Student: What is the target, and where does the binder sit?

Tutor: It is an ASCH domain-containing protein from Lactiplantibacillus. The binder, an antibody Fv, covers a mostly helical site formed by residues near the N-terminus and a stretch later in the chain.

Student: Here is the target sequence: MTTMQLIHPQWLLIKSGLKTIEIRLNDAKRQALQVGDIVNFIDLTTGQQLTTQLIDITRFASFESLLSEYTAVQVGSAPGTPVTQMVQEMLTLYSPVQVAQSGVVALQVRPLIGQ

And here is the starting antibody: VH: EVQLVESGGGLVQPGGSLRLSCAASGFTYDNHSDNWVRQAPGKGLEWVGEIRSKLFLGTTHYAESVKGRFTISRDDSKNSLYLQMNSLKTEDTAVYYCARLSFTIGLVGISYLPDMPWGQGTTVTVSS VL: DIVMTQTPLSLSVTPGQPASISCKSSQSLLELNGNNALNWVLQKPGQSPQRLIYEATKRSSGVPDRFSGSGSGTDFTLKISRVEAEDVGVYYCMQTKLPHTFGQGTKLEIK

Backbone model:
């Protein structure tokens, strides 16, 4: 089981099923993930947990190539958001050097019903 | 342009209940939060709580001062939101406004839009 | 809760002169996307509030360009380049990290 943190709007979008793709640097923690793993998302605002299953992993050399593969809605952005804008957003979290060293990863997640 | 109109204010005794309404009309962005803000006589503005649009599962948040006593809900078929106020106290006496914050969702945060309509306010007086 | 502190609490200005209002937050309002979760709201006498500035520096729809916002993190300023009679009222800063909170207000009057 792997725990990851999300800002509140992104956590809600995964919970609703509208966002299916989480984007991360392909660092050591993400390199250890396997399809079928349980990924637990913590809402940074409320502290609530959302249990998901990892149903696919796709690695990319850049955010440009990753974000061109999915719709804006799938990755948790407003419909029609340009890829260039989304790339600029991701580069506020991760430097170009980090991206060049590790690449990036698209994690396809599905909420597990938690009642 | 979105217009908001509050109603349902009045005089109520401590421990009583009251339901406020806010009717929305005009163009509506998909991503927004509807907020209740109150102003006690001669005092400043105080945020009461919010309800997010249906796209966000109608998630609600409340100020600590009203948590457990107030409930915000929405009826999309009537383009209306409601504030159910229970266990009212004299300190709840205020003009209650509804206001809409519209935004776009980005990967690392939200960005607000230029319009923030407010209603005219409705007065709640809690007195014995 | 994030505490919002405004200075001054009252301001008396000759028409045509500039005015400046400060707002300090107890925690940073800078979001990861580079935006500040800081708004300026005006309530004119007998009227509903209206937002003037959002994201610290951006003017809301219909707000005259004599109003400008600046600052980042914890220190923010609203400036009115030339005060007009219609600018009287109470100015609030408001932050939009949850829970939302307001400053105490600054009453602007004309001398």
């Amino acid at each position: 089981m792997t725990t990851m943190q999300l800002i509140h709007p992104q956590w809600l979008l995964i919970k609703s099923g509208l966002k299916t793709i989480e984007i991360r640097l392909n660092d050591a923690k993400r390199q250890a993930l396997q399809v079928g793993d349980i990924v637990n998302f913590i809402d940074l605002t409320t502290g609530q947990q959302l249990t998901t299953q990892l149903i696919d992993i796709t690695r990319f050399a850049s955010f440009e190539s990753l974000l061109s593969e999915y719709t804006a809605v799938q990755v948790g952005s407003a419909p029609g958001t340009p890829v260039t804008q989304m790339v600029q957003e991701m580069l506020t979290l991760y430097s170009p050097v980090q991206v060049a060293q590790s690449g990036v990863v698209a994690l396809q997640v599905r909420p597990l019903i938690g009642q | 342009e979105v217009q908001l109109v509050e109603s349902g204010g009045g005089l109520v005794q401590p421990g009583g209940s009251l339901r406020l309404s806010c009717a929305a009309s005009g163009f509506t962005y998909d991503n927004h939060s509807d907020n209740w803000v109150r102003q006690a006589p001669g005092k400043g503005l105080e945020w009461v709580g919010e309800i997010r649009s249906k796209l966000f599962l109608g998630t609600t948040h409340y100020a600590e001062s009203v948590k457990g006593r107030f409930t915000i809900s929405r009826d999309d078929s009537k383009n209306s939101l409601y504030l159910q106020m229970n266990s009212l106290k004299t300190e709840d006496t205020a003009v209650y406004y509804c206001a809409r914050l519209s935004f776009t969702i980005g990967l690392v945060g939200i960005s607000y839009l230029p319009d923030m309509p407010w209603g005219q306010g409705t007065t709640v007086t809690v007195s014995s | 809760d994030i505490v919002m502190t405004q200075t001054p609490l009252s301001l008396s200005v000759t028409p045509g002169q500039p005015a400046s209002i400060s707002c300090k937050s107890s925690q940073s309002l800078l979001e990861l996307n580079g935006n500040n979760a800081l708004n300026w709201v005006l309530q004119k006498p007998g009227q509903s509030p209206q937002r003037l500035i959002y994201e610290a520096t951006k003017r809301s729809s219909g707000v005259p360009d004599r109003f400008s916002g600046s600052g980042s993190g914890t220190d923010f300023t609203l400036k009115i380049s030339r005060v007009e009679a219609e600018d009287v009222g109470v100015y609030y800063c408001m932050q939009t990290k949850l829970p939302h909170t307001f400053g105490q207000g600054t009453k602007l009057e004309i001398k």

How are variants judged?

Tutor: Structures and outcomes alike come from computation, not from measurement. Each trial is compared with the template, the best design so far. Numbering runs sequentially along each chain.

Student: Is heavy-chain p.Arg52Tyr affinity-enhancing, affinity-reducing or neutral?

Tutor: Strongly affinity-enhancing in the prediction, so it becomes the template. In CDR-H2, arginine only grazes target His8, whereas tyrosine packs against target Leu12. An aromatic ring probably suits that nonpolar side chain better than a charged group does. Heavy-chain Thr59 also gains contact with Leu12, and heavy-chain Leu55 gains a backbone hydrogen bond to target Ser16.

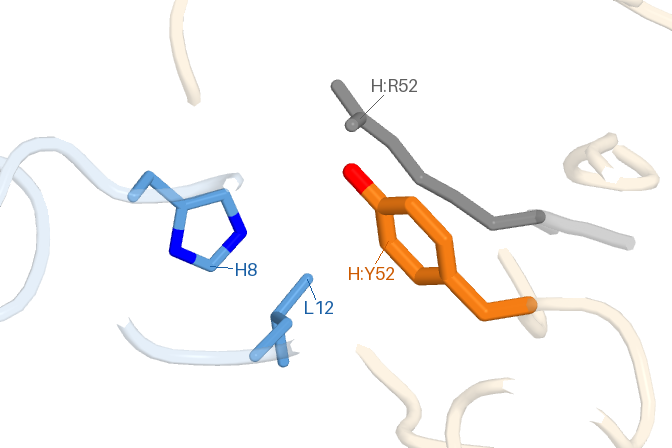
Heavy-chain p.Arg52Tyr, with the old side chain gray, the new one orange, and target His8 and Leu12 blue. Here and below, any dashes link polar atoms that lie close in one sampled model; the text counts only contacts that most of the models share.

Student: Imagine the template with heavy-chain p.Leu107Tyr and light-chain p.Leu32Pro. How does its affinity compare?

Tutor: Predicted affinity is much lower. Leu107, in CDR-H3, nestles among target Val75, Gly76, Ser77, Met86, Glu89 and Met90, while Leu32, in CDR-L1, skims target Ile7 and Leu93. The variant cannot be placed reliably, so its contacts are unknown, and this pair alone cannot assign blame.

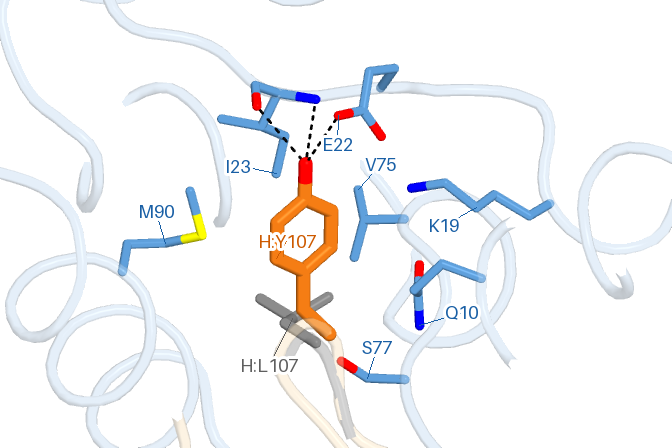
Heavy-chain p.Leu107Tyr with target Glu22, Ile23, Val75 and Met90.

Student: How does heavy-chain p.Leu107Gly with p.Ile110Tyr rank against the template?

Tutor: Far below it in predicted binding, with no dependable placement. Glycine removes the side chain that meets the target methionines, and tyrosine adds bulk where Ile110 rests on target Pro9. Either could be costly.

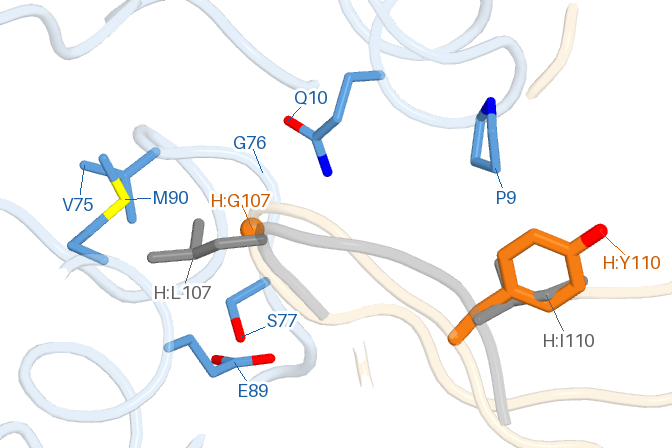
Heavy-chain p.Leu107Gly and p.Ile110Tyr laid onto the template's pose, with target Pro9, Val75 and Met90.

Student: Would heavy-chain p.Val108Phe with light-chain p.Leu32His disrupt binding?

Tutor: Yes, modelled binding is severely disrupted. Phenylalanine keeps valine's contacts with target Glu89 and Leu93 and adds Met90, while histidine only brushes target Ile7. However, neighbouring heavy-chain Leu107 loses target Gly76 and Ser77, along with its backbone hydrogen bond to Glu89. The ring may displace the loop, though histidine could share responsibility.

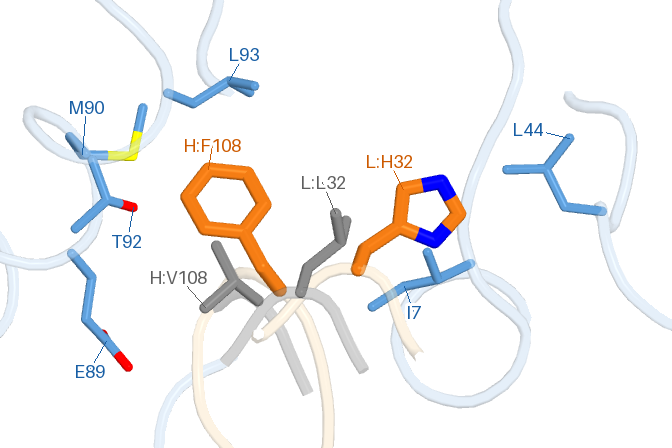
Heavy-chain p.Val108Phe and light-chain p.Leu32His with target Ile7, Glu89, Met90 and Leu93.

Student: How would you classify heavy-chain p.Phe56Val?

Tutor: As neutral for predicted affinity, so the template stays. This CDR-H2 phenylalanine touches target Leu12 and Leu13, and valine keeps only Leu12. The aromatic ring seems dispensable.

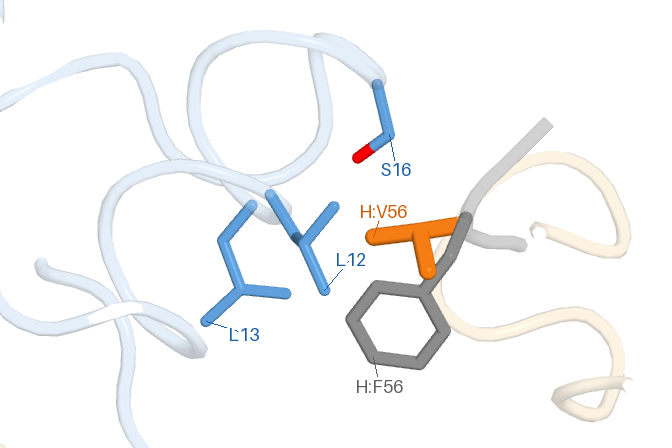
Heavy-chain p.Phe56Val with target Leu12, Leu13 and Ser16.

Student: Suppose the only mutations are heavy-chain p.Tyr52Glu and p.Gly106Tyr. What happens to affinity?

Tutor: It is expected to be far lower, and no trustworthy pose emerges. Glutamate puts a charge where tyrosine covers target Leu12. Gly106, whose backbone hydrogen-bonds to target Gln10, acquires a large ring. Both are plausible liabilities, but their effects are not separated.

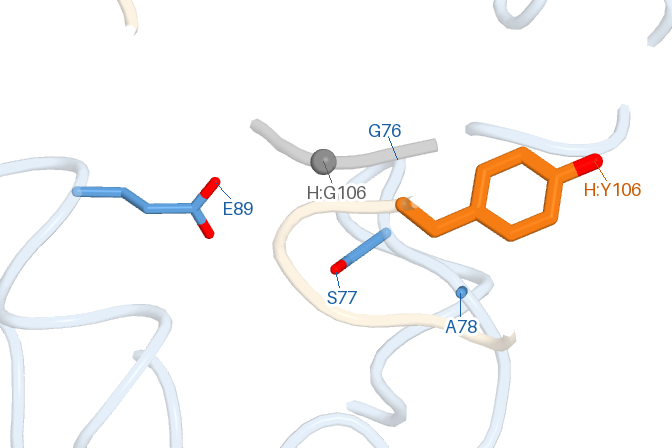
Heavy-chain p.Gly106Tyr laid onto the template's pose, with target Gly76, Ser77, Ala78 and Glu89.

Student: Where does heavy-chain p.Leu107Tyr rank on its own?

Tutor: Below the template in computed binding. Tyrosine hydrogen-bonds to target Glu22 and the Ile23 backbone and reaches Leu93, but of leucine's partners it keeps only Met90. The new polar bonds apparently fail to repay the lost fit. The drop is smaller than with light-chain p.Leu32Pro included, suggesting that proline adds harm there.

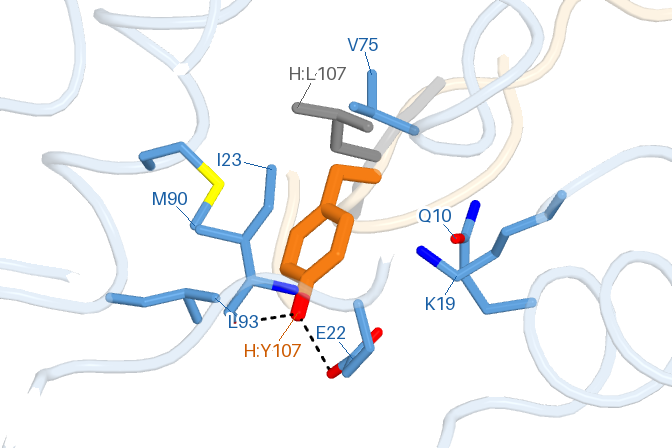
Heavy-chain p.Leu107Tyr with target Glu22, Ile23, Met90 and Leu93.

Student: Would heavy-chain p.Phe56Leu with p.Leu57Ile disrupt binding?

Tutor: No, the pair enhances predicted binding and is carried forward. Leu56 keeps target Leu13 but loses Leu12, and Ile57 lies against target Lys15 and Ser16, just as leucine does. Heavy-chain Leu55 also loses its hydrogen bond to Ser16. These contacts do not explain the gain.

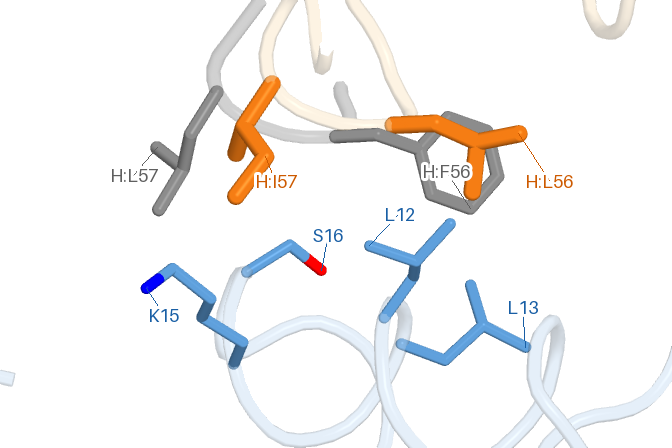
Heavy-chain p.Phe56Leu and p.Leu57Ile with target Leu12, Leu13, Lys15 and Ser16.

Student: Which class fits heavy-chain p.Ile57Leu with p.Leu107Phe?

Tutor: Affinity-reducing, by prediction. Restoring Leu57 leaves its partners unchanged. Phe107 reaches target Ile23 and Leu67 but gives up Gly76 and Ser77, and the bond between the backbones of heavy-chain Ile105 and target Ala78 disappears. The ring may shift CDR-H3, although the reversion could also matter.

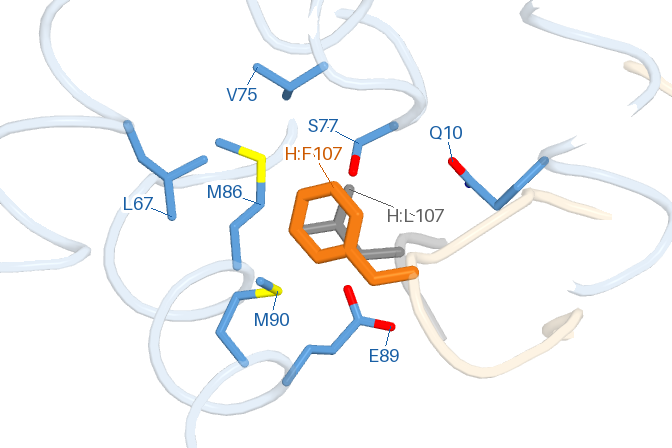
Heavy-chain p.Leu107Phe with target Leu67, Val75, Met86 and Met90.

Student: Picture heavy-chain p.Ile105Tyr with light-chain p.Leu32Asn. How does affinity compare?

Tutor: It is computed to be much lower. In CDR-H3, Tyr105 keeps isoleucine's contact with target Leu13 and its bond to Ala78, and adds packing along Gly76 to Ala78. Asn32 exchanges leucine's packing against target Ile7 for glancing contact with Thr92 and Leu93. The cause is unclear, but extra contacts evidently do not guarantee improvement.

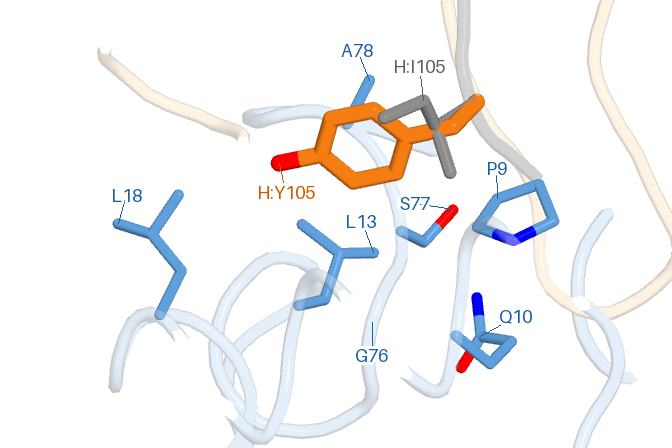
Heavy-chain p.Ile105Tyr with target Leu13, Gly76, Ser77 and Ala78.

Student: How should heavy-chain p.Leu55Thr be ranked?

Tutor: Above the template in predicted binding, so it takes over. Leucine leans on target Leu18, whereas the smaller, polar threonine only grazes Leu13, Ser16 and Leu18. Meanwhile heavy-chain Tyr52 gains target His8, and heavy-chain Leu56 and Ile57 both gain target Leu12. Less bulk here may let the rest of CDR-H2 settle against the helix.

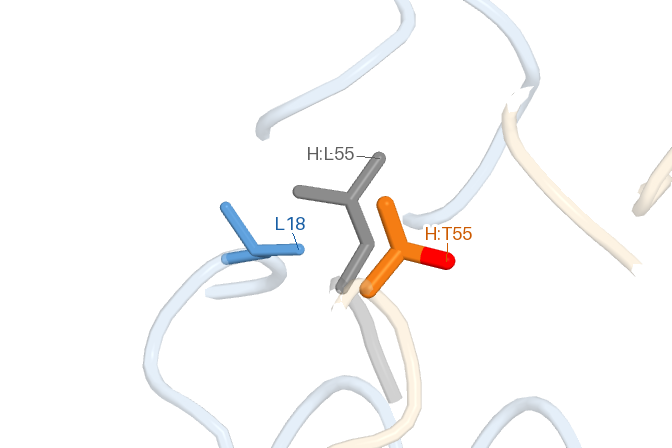
Heavy-chain p.Leu55Thr with target Leu18.

Student: Does heavy-chain p.Leu107Phe with light-chain p.Ala37Leu disrupt binding?

Tutor: Yes, predicted binding weakens. Neither residue at CDR-L1 position 37 makes lasting target contact. Phe107 adds packing with target Ile23 and Glu89, but the backbone bond to target Ala78 goes again, and light-chain Leu32 loses target Leu93. That fits crowding by the ring without isolating it.

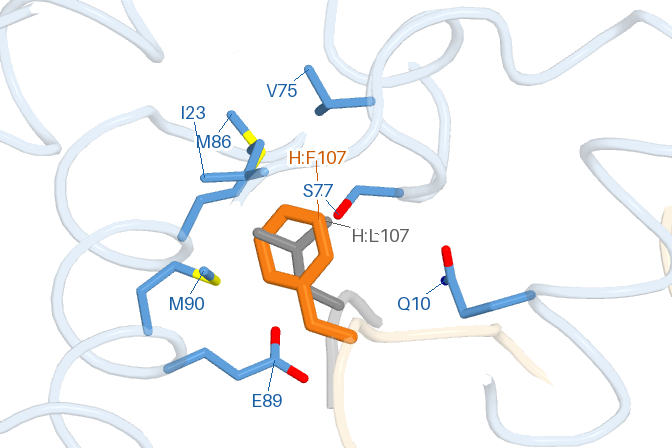
Heavy-chain p.Leu107Phe with target Ile23, Val75, Glu89 and Met90.

Student: How do you classify heavy-chain p.Leu107Phe with light-chain p.Leu98Ile?

Tutor: As strongly affinity-reducing in the model. In CDR-L3, isoleucine retains leucine's contact with target Thr45. Phe107 again reaches target Ile23, with the same losses elsewhere at Ala78 and Leu93. The contacts leave unexplained why this pair fares worse than the previous one.

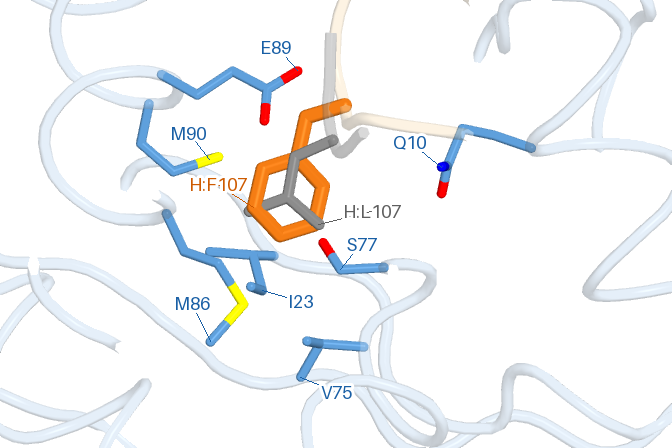
Heavy-chain p.Leu107Phe with target Ile23, Met86, Glu89 and Met90.

Student: Imagine changing only heavy-chain p.Val108Leu and p.Ile110Leu. Where does affinity go?

Tutor: Higher, according to the prediction, and both join the template. Position 108 still meets target Glu89 and Leu93, and position 110 still meets target Pro9, while heavy-chain Ile105 loses target Leu13. The leucines may fit the same surfaces more comfortably, but the contacts show no clear reason.

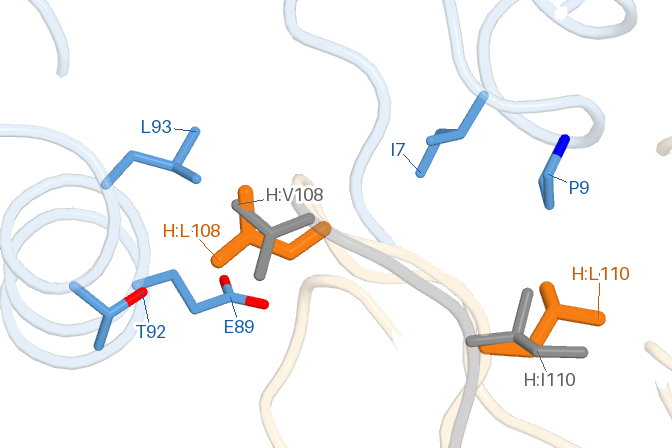
Heavy-chain p.Val108Leu and p.Ile110Leu with target Pro9, Glu89 and Leu93.

Student: Where does heavy-chain p.Ile105Thr rank?

Tutor: Far below the template in modelled binding, without a reliable pose. Isoleucine's only steady contact here is its backbone bond to target Ala78, which threonine could also make in principle. Perhaps the larger nonpolar side chain helps hold the loop in shape.

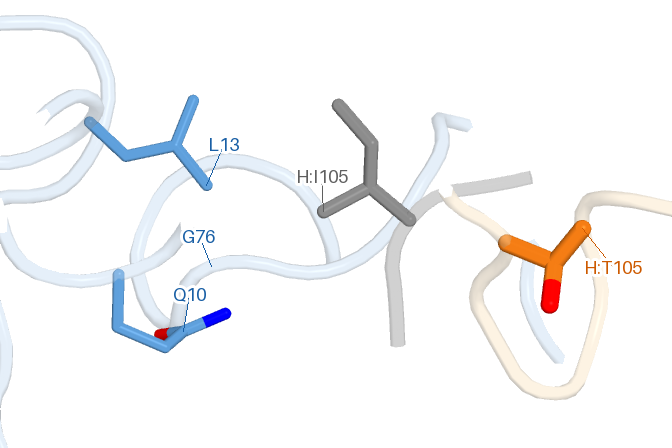
Heavy-chain p.Ile105Thr laid onto the template's pose, with target Gln10, Leu13 and Gly76.

Student: Would heavy-chain p.Gly106Asn disrupt binding?

Tutor: Yes, binding is predicted to weaken. Asparagine preserves the backbone bond to target Gln10 and adds contact with Glu89, and heavy-chain Ile105 regains target Leu13. Those gains cannot account for a decline; glycine may permit a backbone shape that other residues strain.

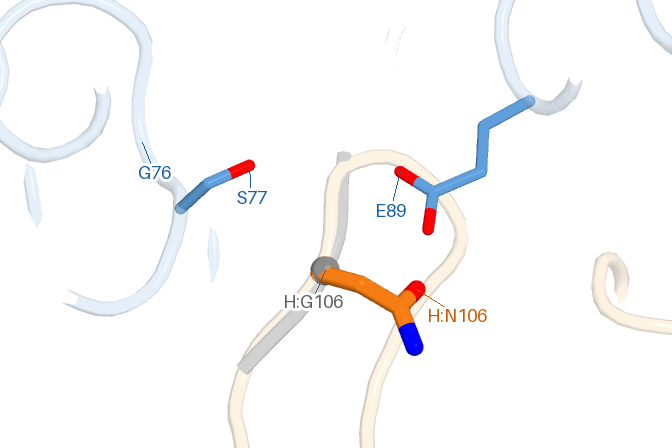
Heavy-chain p.Gly106Asn with target Gly76, Ser77 and Glu89.

Student: Which design is best overall?

Tutor: The one carrying heavy-chain p.Arg52Tyr, p.Leu55Thr, p.Phe56Leu, p.Leu57Ile, p.Val108Leu and p.Ile110Leu. Its predicted binding is far better than the start's, with a confidently modelled interface. Its sequence is: VH: EVQLVESGGGLVQPGGSLRLSCAASGFTYDNHSDNWVRQAPGKGLEWVGEIYSKTLIGTTHYAESVKGRFTISRDDSKNSLYLQMNSLKTEDTAVYYCARLSFTIGLLGLSYLPDMPWGQGTTVTVSS VL: DIVMTQTPLSLSVTPGQPASISCKSSQSLLELNGNNALNWVLQKPGQSPQRLIYEATKRSSGVPDRFSGSGSGTDFTLKISRVEAEDVGVYYCMQTKLPHTFGQGTKLEIK

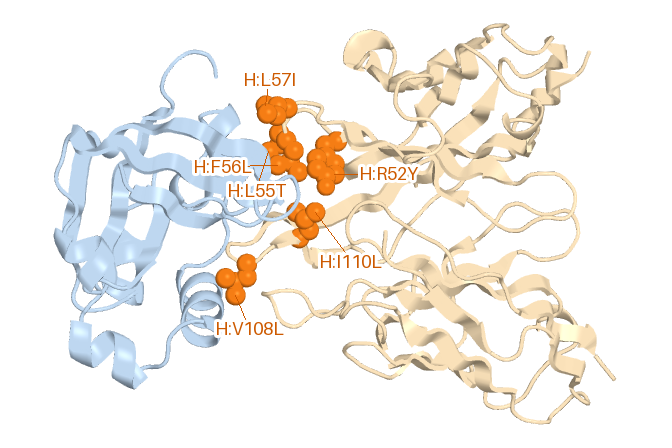
The final complex, with the target pale blue, the binder pale orange, and side chains that differ from the start as orange spheres.

Student: What does this target want from a binder?

Tutor: The predictions favor nonpolar packing from two heavy-chain loops. In CDR-H2, that means Tyr52, Leu56 and Ile57 around target Leu12, with a small threonine at 55. In CDR-H3, they favor Ile105 and Gly106, whose backbones bond to target Ala78 and Gln10. Leucines follow: 107 against target Val75, Met86 and Met90, 108 against Glu89 and Leu93, and 110 against Pro9. Heavy-chain His61 and light-chain Leu32 and Leu98 add contacts with target His8, Leu93 and Thr45, respectively.

Single mutations argue against heavy-chain Thr105, Asn106 and Tyr107. Phenylalanine at heavy-chain 107 or 108 and replacements of light-chain Leu32 also fare poorly, though they appear only in pairs. Overall, the predictions favor aliphatic side chains that preserve the CDR-H3 backbone bonds over larger rings in that loop that merely touch more of the target.